Designing a nanobody against a Bacteroidota cyclic nucleotide-binding domain protein

Target sequence: MSRFELFLKYPLFKGMSMDELFPLLTKVSLDFDNYTAGDLIFNKDIVCENLVFLLDGQVELENEQKEKRIAQGPELIVYTRLFGRKRNMPLTARALDNCSIMQIDRKSLLFLMRNSQTVLCNYLDLISDMIA

Starting nanobody, numbered sequentially along its chain: EVQLQASGGGFVQPGGSLRLSCAASGADYDDSAIGWFRQAPGKEREFVSAITLSSEPSHYYADSVKGRFTISRDNSKNTVYLQMNSLRAEDTATYYCAWLDFGRFSQESAYWGQGTQVTVSS

A model of the two together, with the target as the first chain:
């Protein structure tokens, strides 16, 4: 299995084939970063400008009510607050071990949604499920 | 440093065949791919096919070429081929090969070869 096919594990891309997804990904910026235990990845004080994909490793997530959980890659950990009036990060994230993160900015998400009804519907599903 | 050299274009009648070659040096990472793209005058560059540079490669095709084009790789020569069969007038374009690095993956970060012209006309 190609490492590119791991993108299909995320709900944003469910129901797509790599024949559909691969060409779209070549037209957007993907920003990869690595972290080690104890690193602050982001906090709720900053503007939310990206989708955040946890690819590998464990992170501690803390919401605005100070409730904590552990996320383990693969997981899409930030997908809200790119649109609408409240644009601060919804969570603070701190690495618990060696972690790999991938980010897709708001402009790239808009491109994907304009060029794939599947991505658009998946994103709407993600947001709709969160508010239901 | 990645260097790419595309070749094999030419003139062919509808229904004919051509094989494009992409010689790639320095592009031998497991987390990457070689892709073929094409651009007709006045149109945006579009995806044609890609093959991953792993020991068990994956092969991807645009819907418009599935069943007619086959991508393959000769590891001993670091060369990727695009066999184009049942060519149609709408396949007329300049064909480019590109190396797509997984880490910072975009057309802006891709390494491109010079294009090779394919013309399908009677």
């Amino acid at each position: 299995m190609s490492r590119f096919e791991l993108f299909l594990k995320y709900p944003l891309f469910k129901g797509m084939s790599m024949d559909e997804l691969f060409p779209l990904l070549t037209k957007v910026s993907l920003d990869f970063d690595n972290y080690t235990a104890g690193d602050l990845i982001f906090n709720k004080d900053i503007v939310c400008e990206n989708l955040v994909f946890l690819l590998d490793g464990q992170v501690e997530l803390e919401n605005e009510q100070k409730e904590k959980r552990i996320a383990q890659g693969p997981e899409l950990i930030v997908y809200t607050r790119l649109f609408g009036r409240k644009r601060n990060m919804p969570l603070t994230a701190r690495a618990l071990d060696n972690c790999s993160i991938m980010q897709i900015d708001r402009k790239s998400l808009l491109f994907l949604m304009r060029n794939s009804q599947t991505v658009l519907c998946n994103y709407l599903d993600l947001i709709s499920d969160m508010i239901a | 440093e990645v260097q790419l050299q595309a070749s094999g274009g030419g003139f062919v009648q509808p229904g004919g065949s051509l094989r494009l070659s992409c010689a790639a040096s320095g592009a031998d990472y497991d987390d990457s791919a070689i892709g073929w793209f094409r651009q007709a005058p006045g149109k945006e560059r579009e995806f044609v096919s890609a093959i991953t540079l792993s020991s068990e490669p994956s092969h991807y095709y645009a819907d418009s070429v599935k069943g007619r084009f086959t991508i393959s790789r000769d590891n001993s020569k670091n060369t990727v081929y695009l066999q184009m069969n049942s060519l149609r007038a709408e396949d007329t374009a300049t064909y480019y090969c590109a190396w797509l690095d997984f880490g910072r993956f975009s057309q802006e970060s891709a390494y491109w070869g010079q294009g090779t012209q394919v013309t399908v006309s009677s």

All structures and outcomes here are predictions, and none has been checked by experiment.

1. What happens with D31P+F105Y, in CDR1 and CDR3? The pair scores far below the parent sequence and is dropped. In the parent, D31 forms a salt bridge with target R3, and F105 sits among target F4, F22, L25, T26 and L30. Losing the charge or pushing a hydroxyl into that oily patch could hurt, but the variant cannot be placed reliably, so the cause stays open.

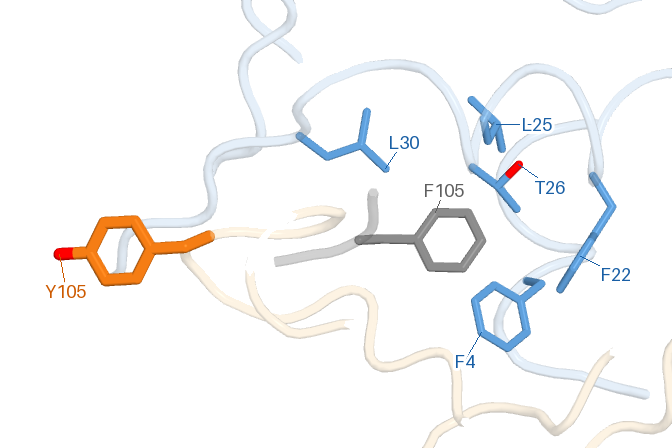
F105Y laid onto the earlier pose near target F4, F22, L25, T26 and L30, with the old side chain gray, the new one orange and target residues blue. Each close-up shows one of several predicted models, with close polar atoms joined by dashes; only those that persist from model to model count as bonds in the text.

2. How does S106Q, in CDR3, fare? It scores above the parent sequence and is kept. Serine only grazes the target, whereas glutamine lies against target V28, S29 and L30 and hydrogen-bonds to the L30 backbone. Its extra length probably brings this target loop within reach.

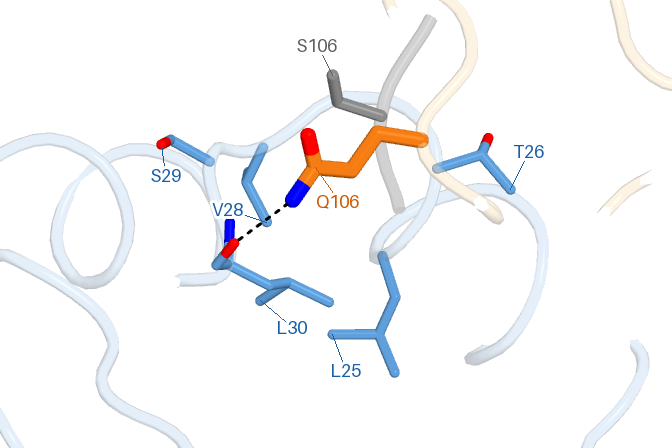
S106Q beside target V28, S29 and L30.

3. What does L100F do in CDR3? This swap scores above the parent sequence and carries forward. Leucine touches target F22, while phenylalanine reaches target T26 as well, and binder A33 now also meets F22. The larger ring seems to fill space along this helix.

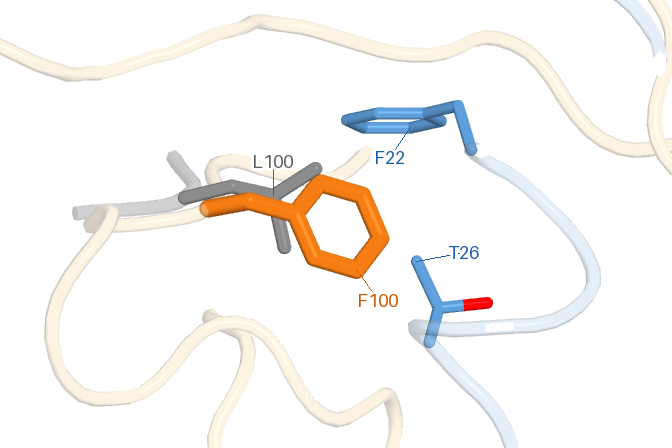
L100F with target F22 and T26.

4. What comes of G103E, also in CDR3? It scores about level with the parent sequence and is set aside. Glycine hardly reaches target F32, and glutamate rests against it, but the added contact brings no clear benefit.

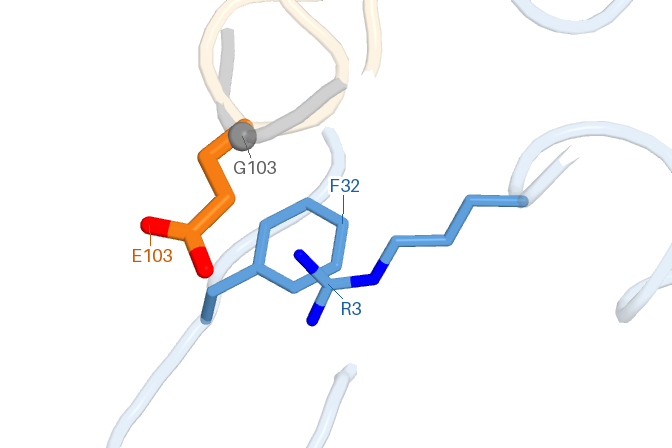
G103E near target R3 and F32.

5. How about G103E+Q107E? The result is roughly a tie, so the parent sequence stays. Binder E103 meets target F32 and forms a salt bridge with target R3. Binder E107 keeps glutamine's hydrogen bonds to target T26 and adds a salt bridge to target K27. Meanwhile binder F100 loses touch with target F22, which may offset the new charge pairs.

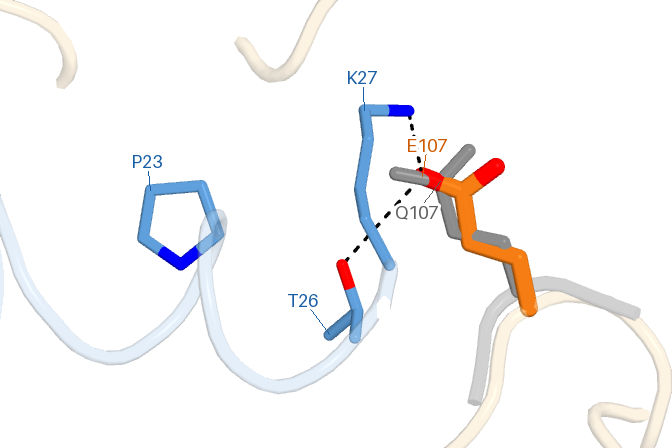
Q107E with target P23, T26 and K27.

6. Where does G103E+F105L land? It scores above the parent sequence, and both swaps are kept. Binder E103 again rests on target F32. Leucine at 105 retains target F4, F22, L25 and L30 while trading F7 for T26, and binder T52 gains contact with target F4. Since G103E alone makes little difference, leucine is the likely contributor, perhaps by fitting the hydrophobic patch more easily, though it is never tested without E103.

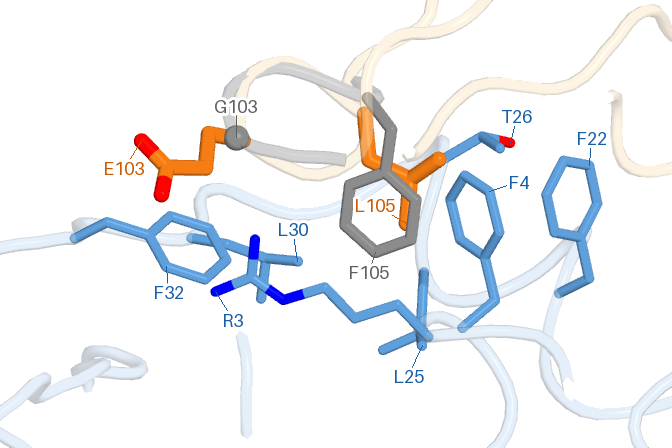
F105L and G103E amid target R3, F4, F22, L25, T26, L30 and F32.

7. What does Q107E do by itself? It scores about even with the parent sequence and is left out. Glutamate keeps the backbone-to-backbone hydrogen bond with target T26 and gains a salt bridge with target K27, but loses glutamine's other hydrogen bond to T26. As in round 5, pairing with K27 yields no net gain.

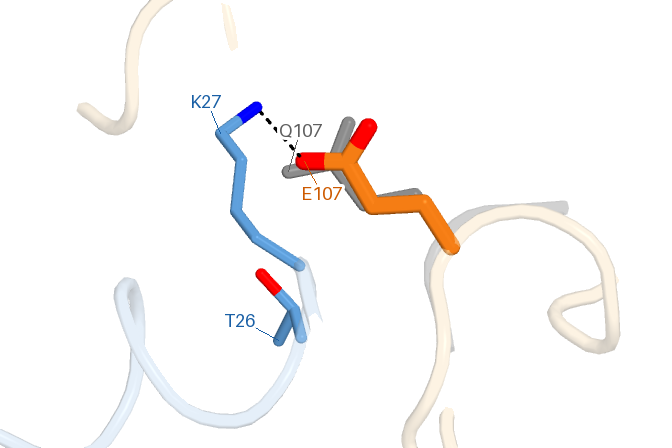
Q107E beside target T26 and K27.

8. What follows from D101E, in CDR3? The variant scores above the parent sequence and replaces it. The swap keeps the negative charge and lengthens the side chain by one carbon. Both residues merely brush target F4, so the contacts do not explain the gain.

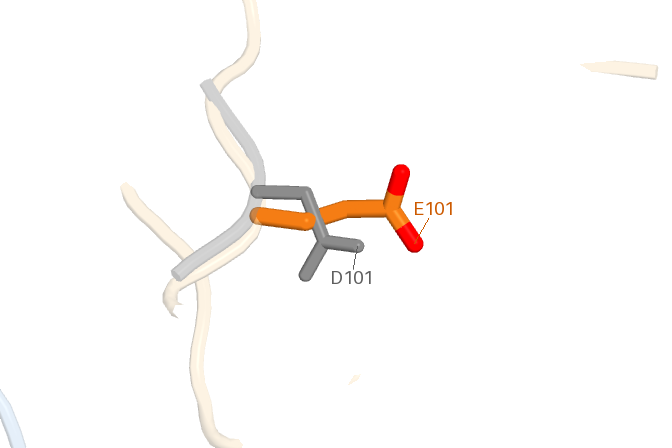
D101E, with no target residue near enough to draw.

9. How does T52H, in CDR2, compare? It scores below the parent sequence, so threonine stays. Histidine keeps the contacts with target S2 and F4 and adds a hydrogen bond to S2. However, binder Y60 loses its packing against target E5, and binder L105 its contact with target T26. The bulkier ring may disturb the fit elsewhere.

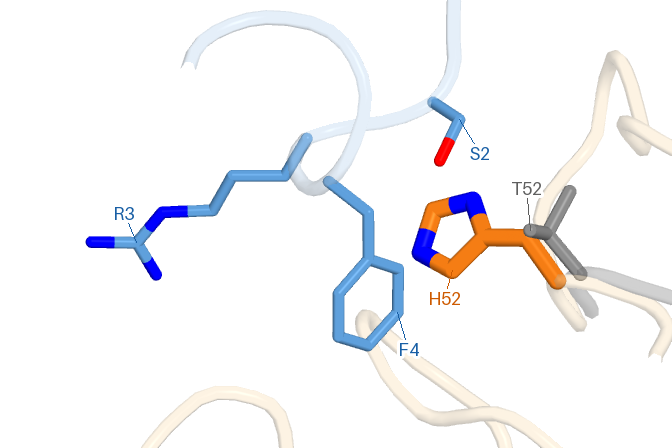
T52H with target S2, R3 and F4.

10. What is the effect of F102W, in CDR3? It scores on a par with the parent sequence and is not adopted. Tryptophan covers target R3, F4, F7 and F32, as phenylalanine does, and adds L6. But binder D31 and E103 both lose their salt bridges to target R3, possibly cancelling the benefit of a broader ring.

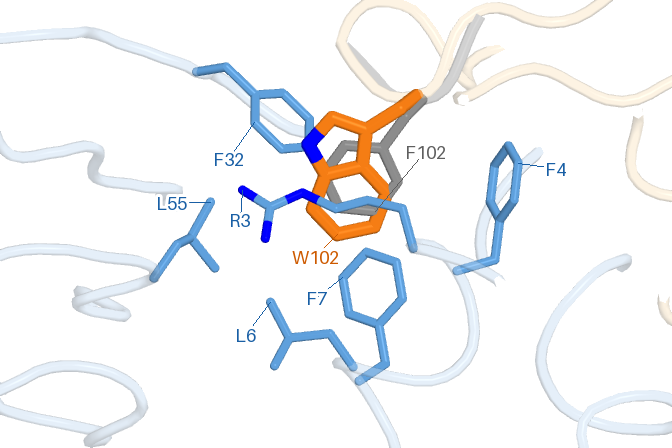
F102W among target R3, F4, L6, F7, F32 and L55.

11. How does Q106T turn out? It scores much like the parent sequence, and glutamine remains. In this parent, Q106 lies against target V28 and S29, which the shorter threonine only skims, while binder L105 picks up target F7 in the variant. Either that compensates, or the loop contacts matter little in this setting.

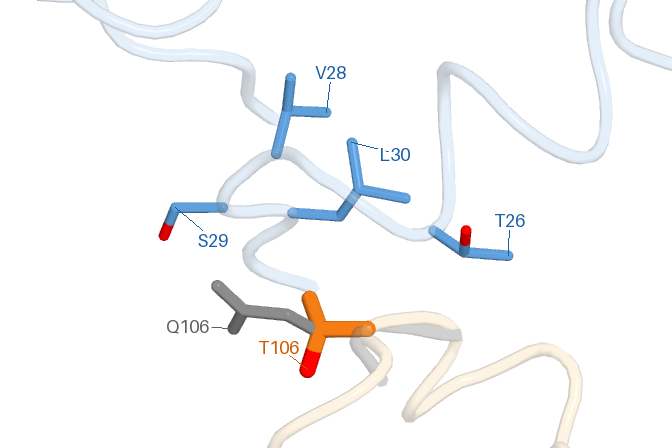
Q106T near target T26, V28, S29 and L30.

12. What does D31V+L105Y bring? This pair scores below the parent sequence and is discarded. Valine cannot make aspartate's salt bridge to target R3. Binder E103 loses its bridge to R3 too, and binder T52 parts from target F4. Tyrosine keeps leucine's contacts and adds target F7, while binder F102 reaches target L55. Lost charge pairing and a hydroxyl in a hydrophobic patch are both plausible causes, and as in round 1 they cannot be separated.

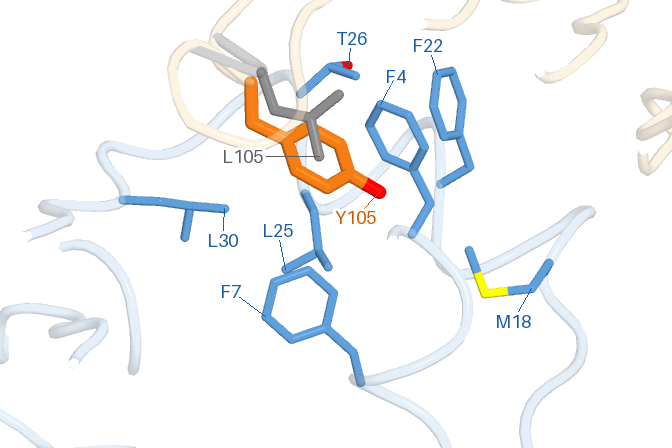
L105Y amid target F4, F7, M18, F22, L25, T26 and L30.

13. What about E56W+F102N, in CDR2 and CDR3? It scores far below the parent sequence and is dropped. No dependable model of the complex emerges. In the parent, E56 scarcely meets target M1 and S2, whereas F102 nestles against target R3, F4, F7 and F32. A small polar asparagine would probably suit that aromatic cluster poorly, but neither swap is tested alone.

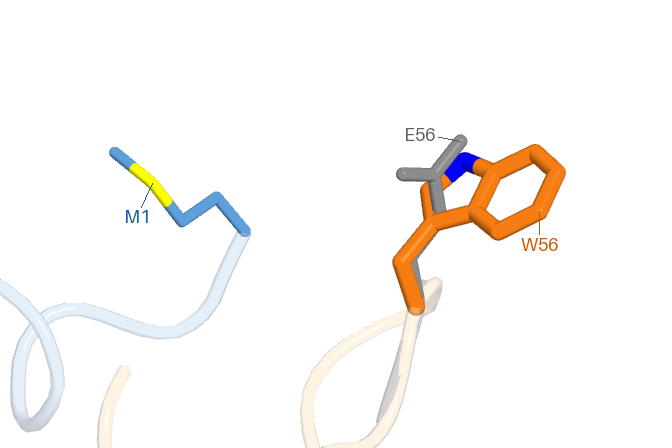
E56W laid onto the earlier pose near target M1.

14. How does S58Y, in CDR2, perform? It scores about level with the parent sequence, which stands. Serine's hydrogen bond to target E5 gives way to packing against target M1, S2 and E5. Binder S54 also gains target S2, and binder L105 gains target F7. The wider contact appears only to balance the lost bond.

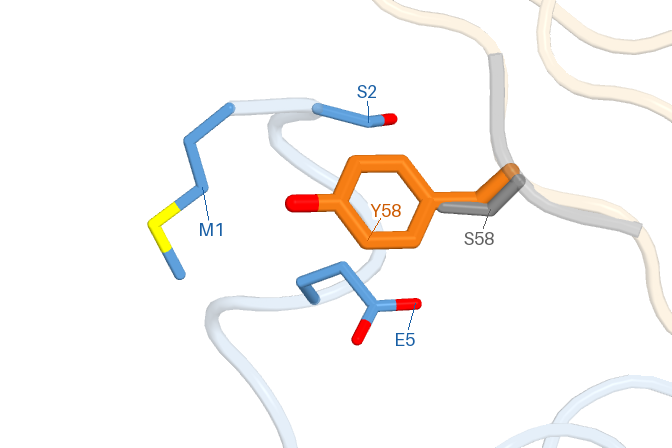
S58Y with target M1, S2 and E5.

15. And S58H? It too roughly ties the parent sequence, so serine stays. Histidine leans on target S2 and E5 without serine's hydrogen bond, and binder S54 and L105 make the same gains as in round 14. This position seems to tolerate quite different side chains.

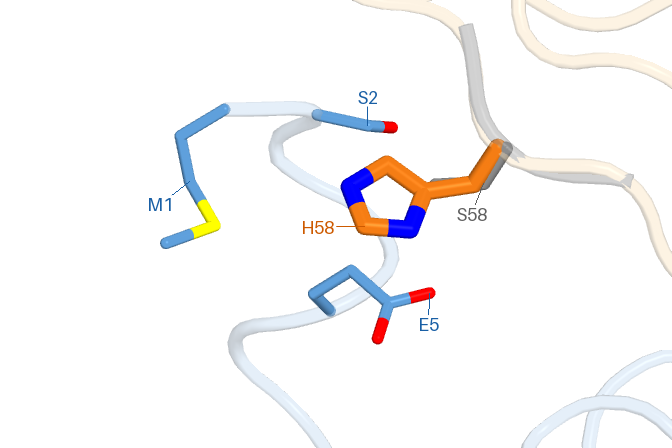
S58H with target M1, S2 and E5.

16. What results from A50R+F100Y, in CDR2 and CDR3? The pair scores far below the parent sequence and is not kept. In the parent, both A50 and F100 touch target F22, and F100 also meets target T26. The variant has no trustworthy placement. A long charged arginine or an added hydroxyl could crowd the hydrophobic space around F22, but their separate effects are unknown.

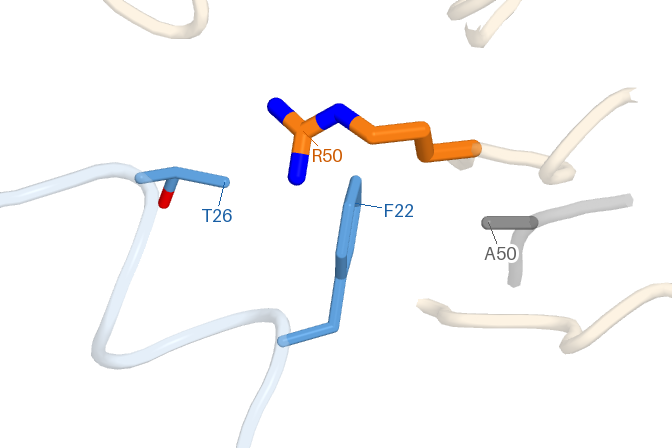
A50R laid onto the earlier pose near target F22 and T26.

The best design overall comes from round 8. It carries L100F+D101E+G103E+F105L+S106Q, scores far above the starting nanobody and has a confidently predicted interface.

Final sequence: EVQLQASGGGFVQPGGSLRLSCAASGADYDDSAIGWFRQAPGKEREFVSAITLSSEPSHYYADSVKGRFTISRDNSKNTVYLQMNSLRAEDTATYYCAWFEFERLQQESAYWGQGTQVTVSS

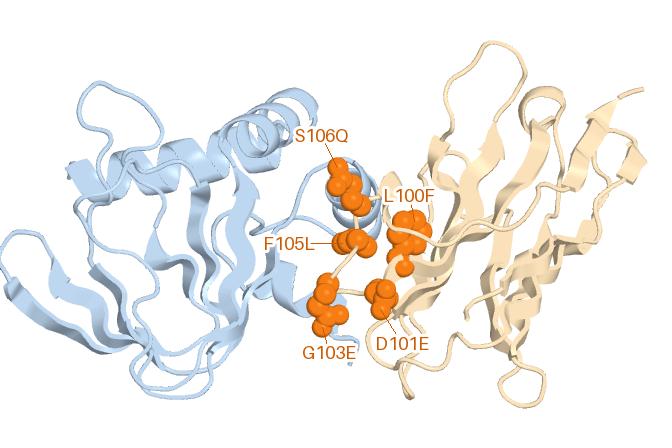
The whole final complex, with the target pale blue, the binder pale orange and the side chains changed from the start as orange spheres.

For this target, the predictions favor a hydrophobic center built from the binder's CDR3: phenylalanine at 100 against target F22 and T26, an aromatic ring at 102 against target F4, F7 and F32, and leucine at 105 among target F4, F22, L25 and L30. Binder A33, F47, A50 and Y60 also surround target F22, and threonine is preferred to histidine at 52.

Around that center, the favored design pairs binder D31 and E103 with target R3, and binder K66 with target D19. Binder Y60 hydrogen-bonds to target E5, and binder Q107 to target T26. Glutamine is favored over serine at 106, though threonine later does about as well, and glutamate is favored at 101 for reasons the contacts do not show. Positions 58, 103 and 107 tolerate the alternatives tried.

The predictions argue against combinations that remove the acid at 31 while placing tyrosine at 105, or that bring polar or charged groups to 50, 100 or 102, although these warnings all rest on paired swaps. An added contact is no sure gain in predicted binding, especially when existing ones are lost along the way.